Interviewer: The target is a DUF3168 domain-containing protein from a marine sediment metagenome: MTLHEAIGYRLINSTDITALVSAAKITHGDRPQGGVPCINFFMAGYIPIANGVVESTLFQISCRAAKAEDAVAIAREVAFLFHNLKAVVNGFDFRMGTVENQLLLKEPDTELWHVPIDIRFSNLDSTVN

The starting minibinder is: QEPLMVKYEDDKLYVFKDGKWKEVDKILSMEEIDRRKGLAWARVKFEVDGKEYPGYVAIPLNN

In silico complex, binder last:
């Protein structure tokens, strides 16, 4: 199981998240069809560390809703789900998750509220071993 | 009135503006709205370049 698959697995299996956003509206890469509320997430950066044994991977997890308070509520649950995460999730070893950035935007064309959250994950690079 | 990217670090609020992070001119208010797992969320108002902005920040909790 890869990092992006483990992130998706954890999001879909969180009752706090799925109470706010349908599992069908949580996607890796492109935003899901059918409007808001929704979450999409993607890799925004990658840094190998300790001679490539450890990797530092930045993911943006974008939370969208029709109302600002709803987008922020989704984003809060996402942040709490991953911040200081040290756990094995469906066979993936999360060594640490750190919320680094967040922002609240109103998209001018759609008038949707968007909270992109940057979360940095530290994990062992299994491809190096 | 468009929101800006913000972060909170070492008791200071920073905004991403003009391609760089800069400290906001003034924090006008900060209200904690949620706290779990070593992270607090706060609703903020701040001033930069003579304008007031709303924001939300996640704040890592330390001892």
């Amino acid at each position: 199981m890869t990092l992006h698959e483990a992130i998706g697995y954890r999001l879909i299996n969180s009752t706090d998240i799925t109470a706010l956003v349908s599992a069908a509206k949580i996607t890796h890469g492109d935003r899901p069809q059918g409007g808001v509320p929704c979450i999409n997430f993607f890799m925004a950066g990658y840094i190998p560390i300790a001679n490539g044994v450890v990797e530092s991977t930045l993911f943006q997890i974008s939370c969208r809703a029709a109302k600002a308070e709803d987008a922020v509520a989704i984003a809060r649950e996402v942040a709490f789900l991953f911040h200081n995460l040290k756990a094995v999730v469906n066979g993936f070893d999360f060594r640490m998750g750190t919320v680094e950035n967040q922002l609240l935007l109103k998209e001018p064309d759609t008038e949707l509220w968007h909270v992109p959250i940057d979360i940095r994950f530290s994990n062992l690079d299994s491809t190096v071993n | 009135q468009e929101p800006l990217m913000v972060k909170y670090e070492d008791d200071k609020l920073y905004v991403f503006k003009d391609g760089k992070w800069k400290e906001v001119d003034k924090i006008l208010s900060m209200e904690e709205i949620d706290r779990r797992k070593g992270l607090a969320w706060a609703r903020v108002k701040f001033e930069v370049d003579g304008k007031e902005y709303p924001g939300y920040v996640a704040i890592p909790l330390n001892n």

Where do they meet?

Designer: Binder strands lie against the target's helical stretch from Val72 to Phe80, the loop at His83 and Asn84, and the strand around Leu103. Every structure and binding effect here is computed, not measured.

Interviewer: The first candidate changes arginine 36 to lysine, alanine 42 to phenylalanine and alanine 58 to serine. What happens?

Designer: Predicted binding is about the same, so the start remains the working design. Lys36 keeps the arginine's contact with target Phe80 but loses its salt bridge to Glu77. Positions 42 and 58 have little or no target contact.

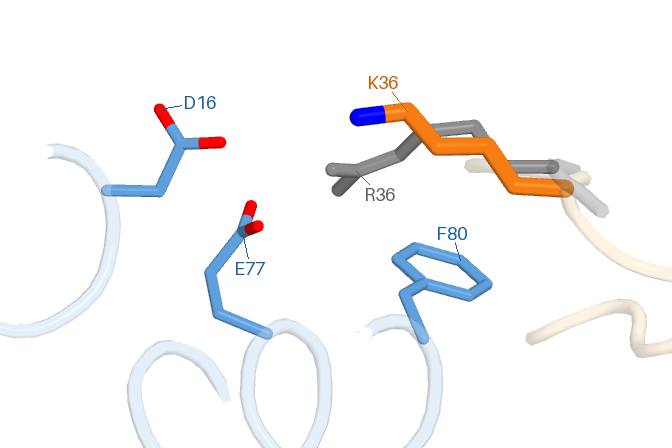
Arginine 36 to lysine near target Asp16, Glu77 and Phe80, with the old side chain gray, the new orange and target residues blue. In every panel, a dashed line is a polar contact in that particular model; a bond that most other predictions lack is treated as absent in the text.

Interviewer: What about proline 3 to threonine, tryptophan 21 to alanine and valine 57 to alanine?

Designer: That underperforms in silico, with no reliable placement on the target. Pro3 originally rests against target Leu105, while the other two hardly reach the target. Shrinking them might weaken the binder's fold.

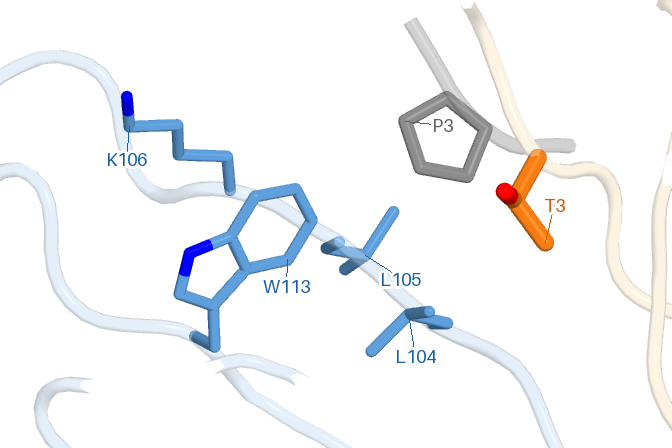
Proline 3 to threonine, with target Leu104, Leu105, Lys106 and Trp113.

Interviewer: And tryptophan 41 to aspartate?

Designer: It is a poorer predicted binder. The tryptophan covers target Val72, Ala75, Arg76, Ala79, Phe80 and Gln102. A small, charged aspartate presumably cannot cover that largely nonpolar patch, and the docking becomes uncertain.

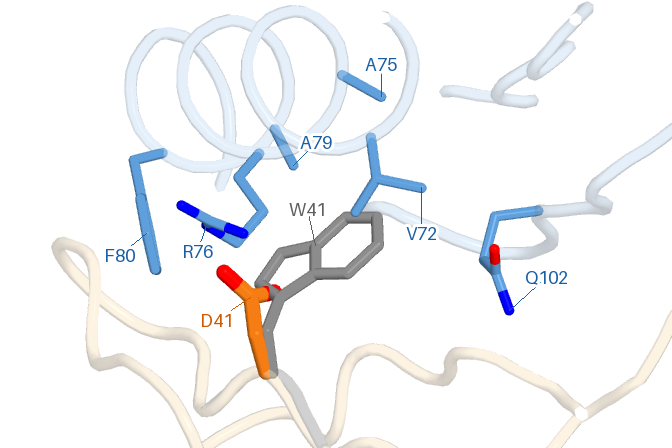
Tryptophan 41 to aspartate, overlaid on the earlier pose, with target Val72, Arg76, Ala79 and Phe80.

Interviewer: Lysine 37 to glutamate, arginine 43 to tyrosine and tyrosine 56 to phenylalanine?

Designer: Together they underperform in silico. In the working design, Lys37 makes a backbone hydrogen bond to target Asn84, Tyr56 lies against Val72 and Leu104, and Arg43 has no steady partner. The candidate has no dependable pose, and the cause cannot be singled out.

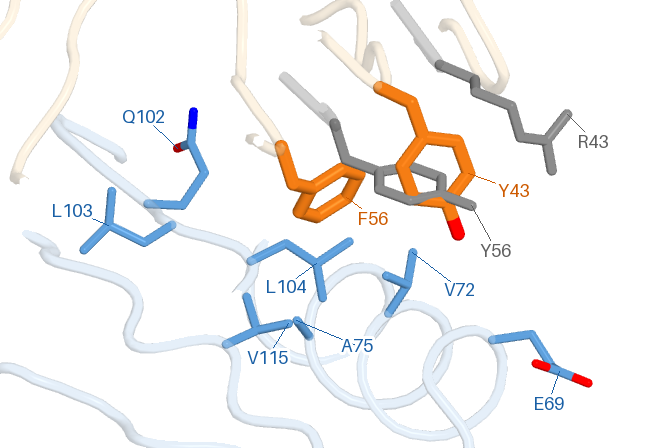
Tyrosine 56 to phenylalanine and arginine 43 to tyrosine, with target Glu69, Val72 and Leu104.

Interviewer: How do lysine 7 to isoleucine and arginine 36 to tyrosine fare?

Designer: They give a poorer predicted binder, uncertainly placed. Lys7 only grazes target Asn101. Tyrosine cannot reproduce Arg36's salt bridge to Glu77, but the first candidate loses that bridge without a net cost, so this is an incomplete explanation.

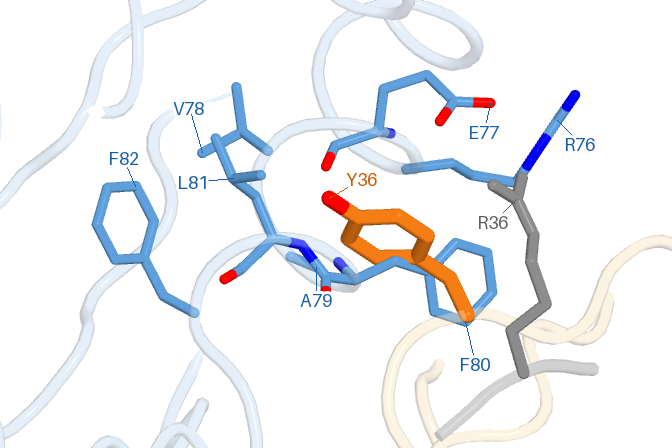
Arginine 36 to tyrosine, overlaid on the earlier pose, with target Arg76, Glu77 and Phe80.

Interviewer: Now aspartate 34 to glutamate, arginine 36 to lysine and alanine 58 to serine?

Designer: This outperforms the start in silico and becomes the working design. Glu34 keeps the salt bridge to target Arg76 and the contact with Phe80, still near the like-charged Glu77. Lys36 gives up the Glu77 bridge, and binder Lys37 now meets Phe80. The longer glutamate may fit better, but the first candidate also differs at position 42, so its effect is not isolated.

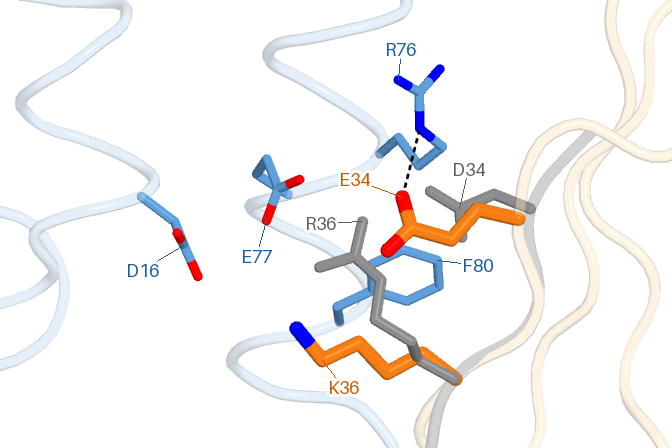
Aspartate 34 to glutamate and arginine 36 to lysine, with target Asp16, Arg76, Glu77 and Phe80.

Interviewer: Leucine 4 to proline with tyrosine 56 to arginine?

Designer: The pair underperforms badly in silico, leaving no trustworthy pose. Leu4 only brushes target Leu104, but proline can disrupt a strand. Arginine also puts a charge where Tyr56's ring meets Val72 and Leu104. Either could be responsible.

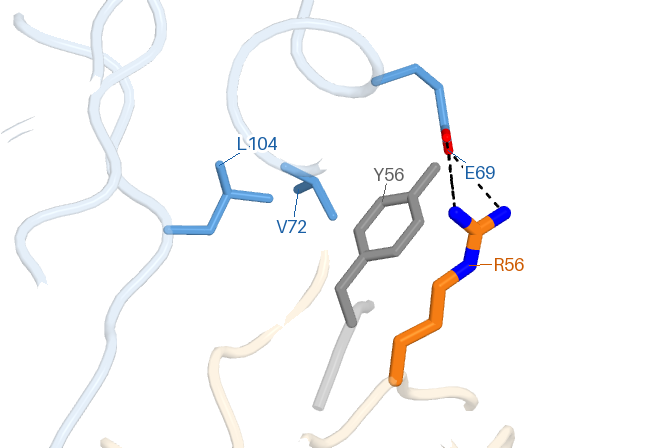
Tyrosine 56 to arginine, with target Glu69, Val72 and Leu104.

Interviewer: What does lysine 20 to glutamate do?

Designer: It makes a poorer predicted binder, with uncertain docking. Lys20 has no steady target contact, so the interface does not explain this.

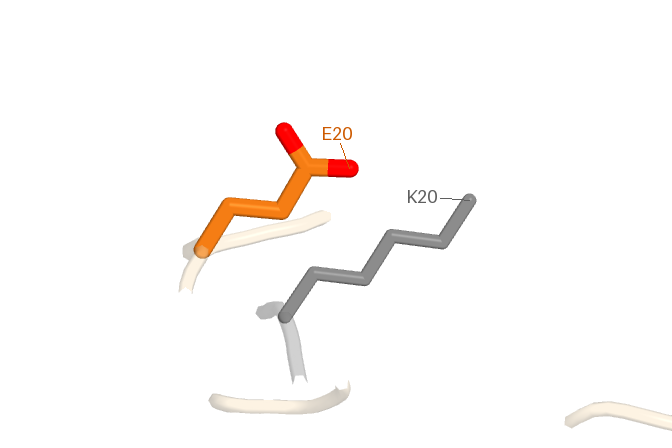
Lysine 20 to glutamate, with no target residue close enough to draw.

Interviewer: And glutamate 2 to aspartate?

Designer: This better predicted binder is carried forward. Both acids form a salt bridge with target Lys106 and touch Trp113, though aspartate no longer lies along the lysine. The shorter side chain may hold that charge pair with less flexibility.

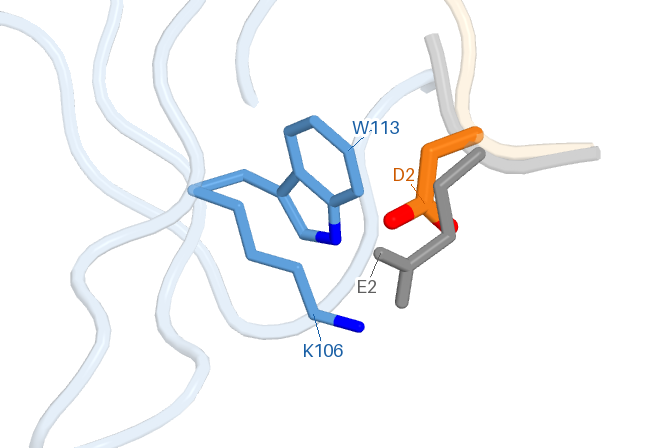
Glutamate 2 to aspartate, with target Lys106 and Trp113.

Interviewer: Lysine 37 to asparagine?

Designer: It outperforms the working design in silico and replaces it. Where lysine leans on target Phe80, asparagine hydrogen-bonds to that residue's backbone, and the backbone bond to Asn84 survives. A short amide seems suited to the exposed backbone at this helix end.

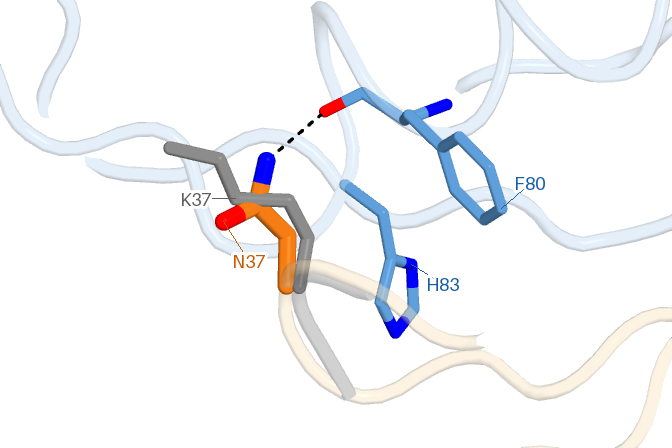
Lysine 37 to asparagine, with target Phe80 and His83.

Interviewer: Methionine 5 to leucine, lysine 36 to arginine and tyrosine 56 to aspartate?

Designer: The result is a far poorer predicted binder that cannot be placed reliably. In the working design, Met5 lies along target Gln102 to Leu104, and Lys36 touches Phe80 and now pairs with Asp16. Replacing Tyr56 with an acid beside Val72 and Leu104 is a plausible cause, though unproven.

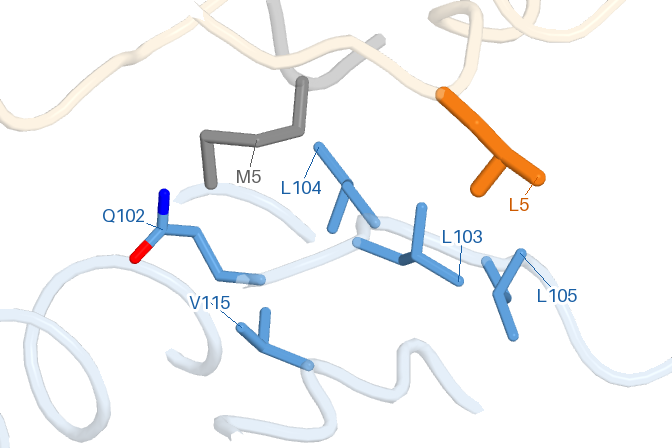
Methionine 5 to leucine, overlaid on the earlier pose, with target Gln102, Leu103 and Leu104.

Interviewer: How about glycine 38 to aspartate?

Designer: It underperforms in silico. Glycine only skims target His83 and Asn84. Aspartate gains a hydrogen bond to Asn84, but binder Asn37 loses its backbone bond to that residue, so the new bond looks like an exchange.

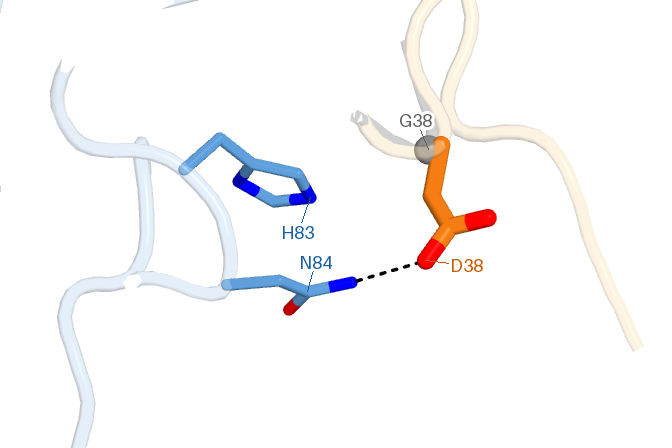
Glycine 38 to aspartate, with target His83 and Asn84.

Interviewer: Proline 3 to tryptophan, arginine 35 to phenylalanine and tryptophan 41 to histidine?

Designer: That candidate underperforms by a wide margin in silico, and its position is unresolved. Pro3 in the working design nestles against target Ala68, Leu104 and Trp113, where tryptophan may be too bulky. Arg35 scarcely reaches Phe80. Histidine is smaller and more polar than Trp41 and probably covers the helix less well.

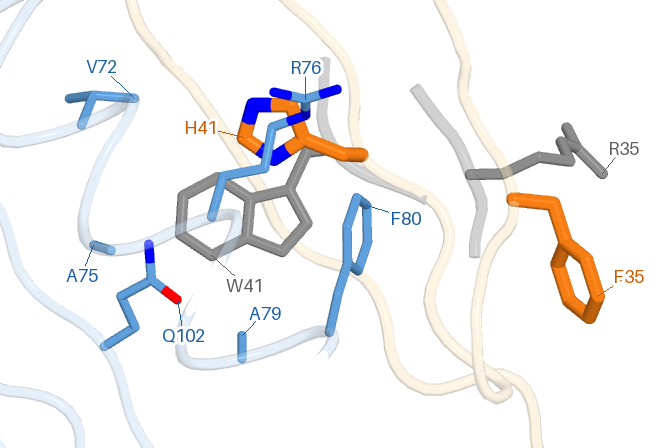
Tryptophan 41 to histidine and arginine 35 to phenylalanine, with target Val72, Arg76, Ala79 and Phe80.

Interviewer: Leucine 39 to tyrosine?

Designer: This alone gives a much poorer predicted binder, with no convincing pose. Leucine fits against target Ala79, Phe80 and His83, a space probably too tight for a long, rigid ring with a hydroxyl.

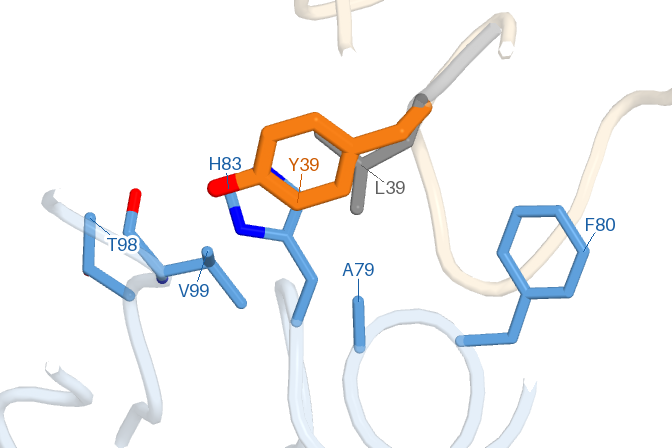
Leucine 39 to tyrosine, overlaid on the earlier pose, with target Ala79, Phe80 and His83.

Interviewer: Leucine 13 to phenylalanine with valine 57 to leucine?

Designer: They outperform the working design in silico, and both are kept. Neither position steadily contacts the target before or after. The larger side chains might firm up the binder's fold, but the contacts offer no explanation.

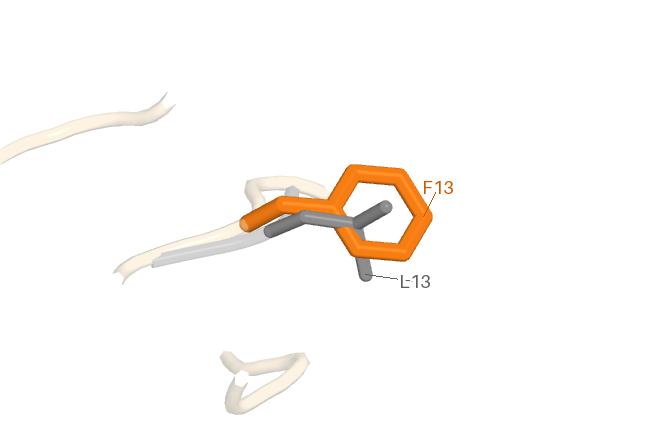
Leucine 13 to phenylalanine, with no target residue close enough to draw.

Interviewer: What about lysine 36 to arginine by itself?

Designer: Predicted binding holds about level, and lysine stays. Arginine keeps the contacts with target Asp16 and Phe80 and adds a salt bridge to Glu77, with no evident benefit.

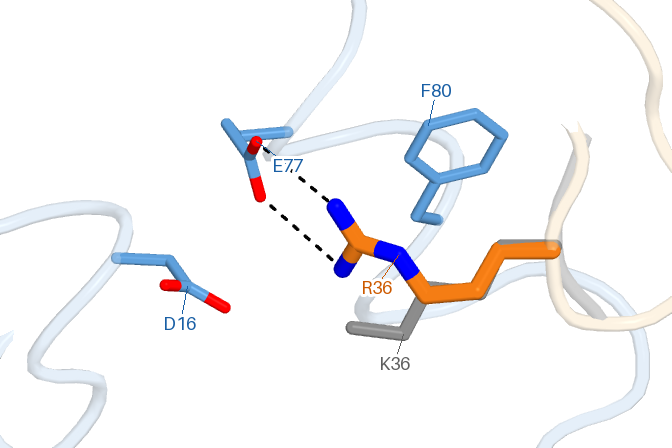
Lysine 36 to arginine, with target Asp16, Glu77 and Phe80.

Interviewer: And glycine 38 to aspartate in this working design?

Designer: It performs about equally in silico, so glycine stays. Again Asp38 bonds to target Asn84 while binder Asn37 loses its bond. The contacts do not explain why this exchange is costly earlier and neutral here.

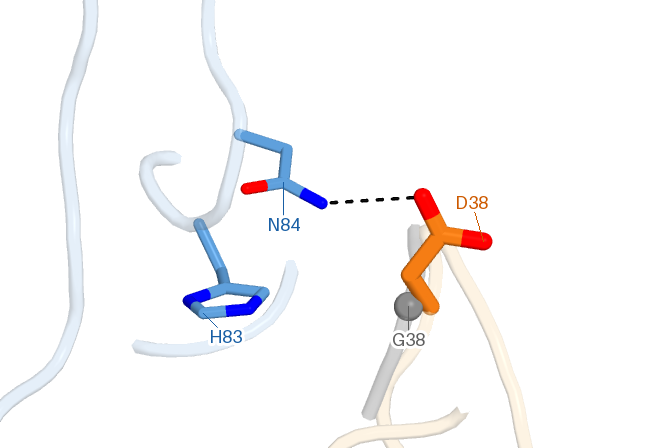
Glycine 38 to aspartate, with target His83 and Asn84.

Interviewer: Which design is best overall?

Designer: The one carrying Asp2, Phe13, Glu34, Lys36, Asn37, Leu57 and Ser58. It is a far better predicted binder than the start, with a confidently modelled interface: QDPLMVKYEDDKFYVFKDGKWKEVDKILSMEEIERKNGLAWARVKFEVDGKEYPGYLSIPLNN

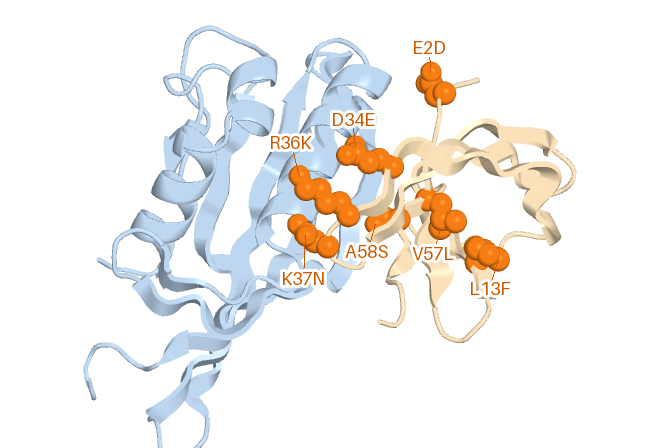
The final complex, with the target pale blue, the binder pale orange and side chains differing from the start as orange spheres.

Interviewer: What does this target want from a binder?

Designer: The predictions favor a nonpolar center: tryptophan at 41 across the target helix, compact leucine at 39 against Ala79, Phe80 and His83, and tyrosine at 56 over Val72 and Leu104. Binder Pro3, Met5, Phe16 and Trp21 extend the contact across target Leu103, Leu104 and Trp113.

Around that center they favor glutamate at 34 facing target Arg76, lysine or arginine at 36 facing Asp16, and asparagine at 37 for Phe80's backbone. Aspartate is preferred at 2, though in the final model it touches Trp113 without the Lys106 bridge. Binder Arg43 pairs there with target Glu69.

The predictions disfavor aspartate at 41, tyrosine at 39 and glutamate at 20. Charges at 56 also look risky, although they appear only alongside other substitutions. An added salt bridge or hydrogen bond, as at 36 or 38, need not improve predicted binding.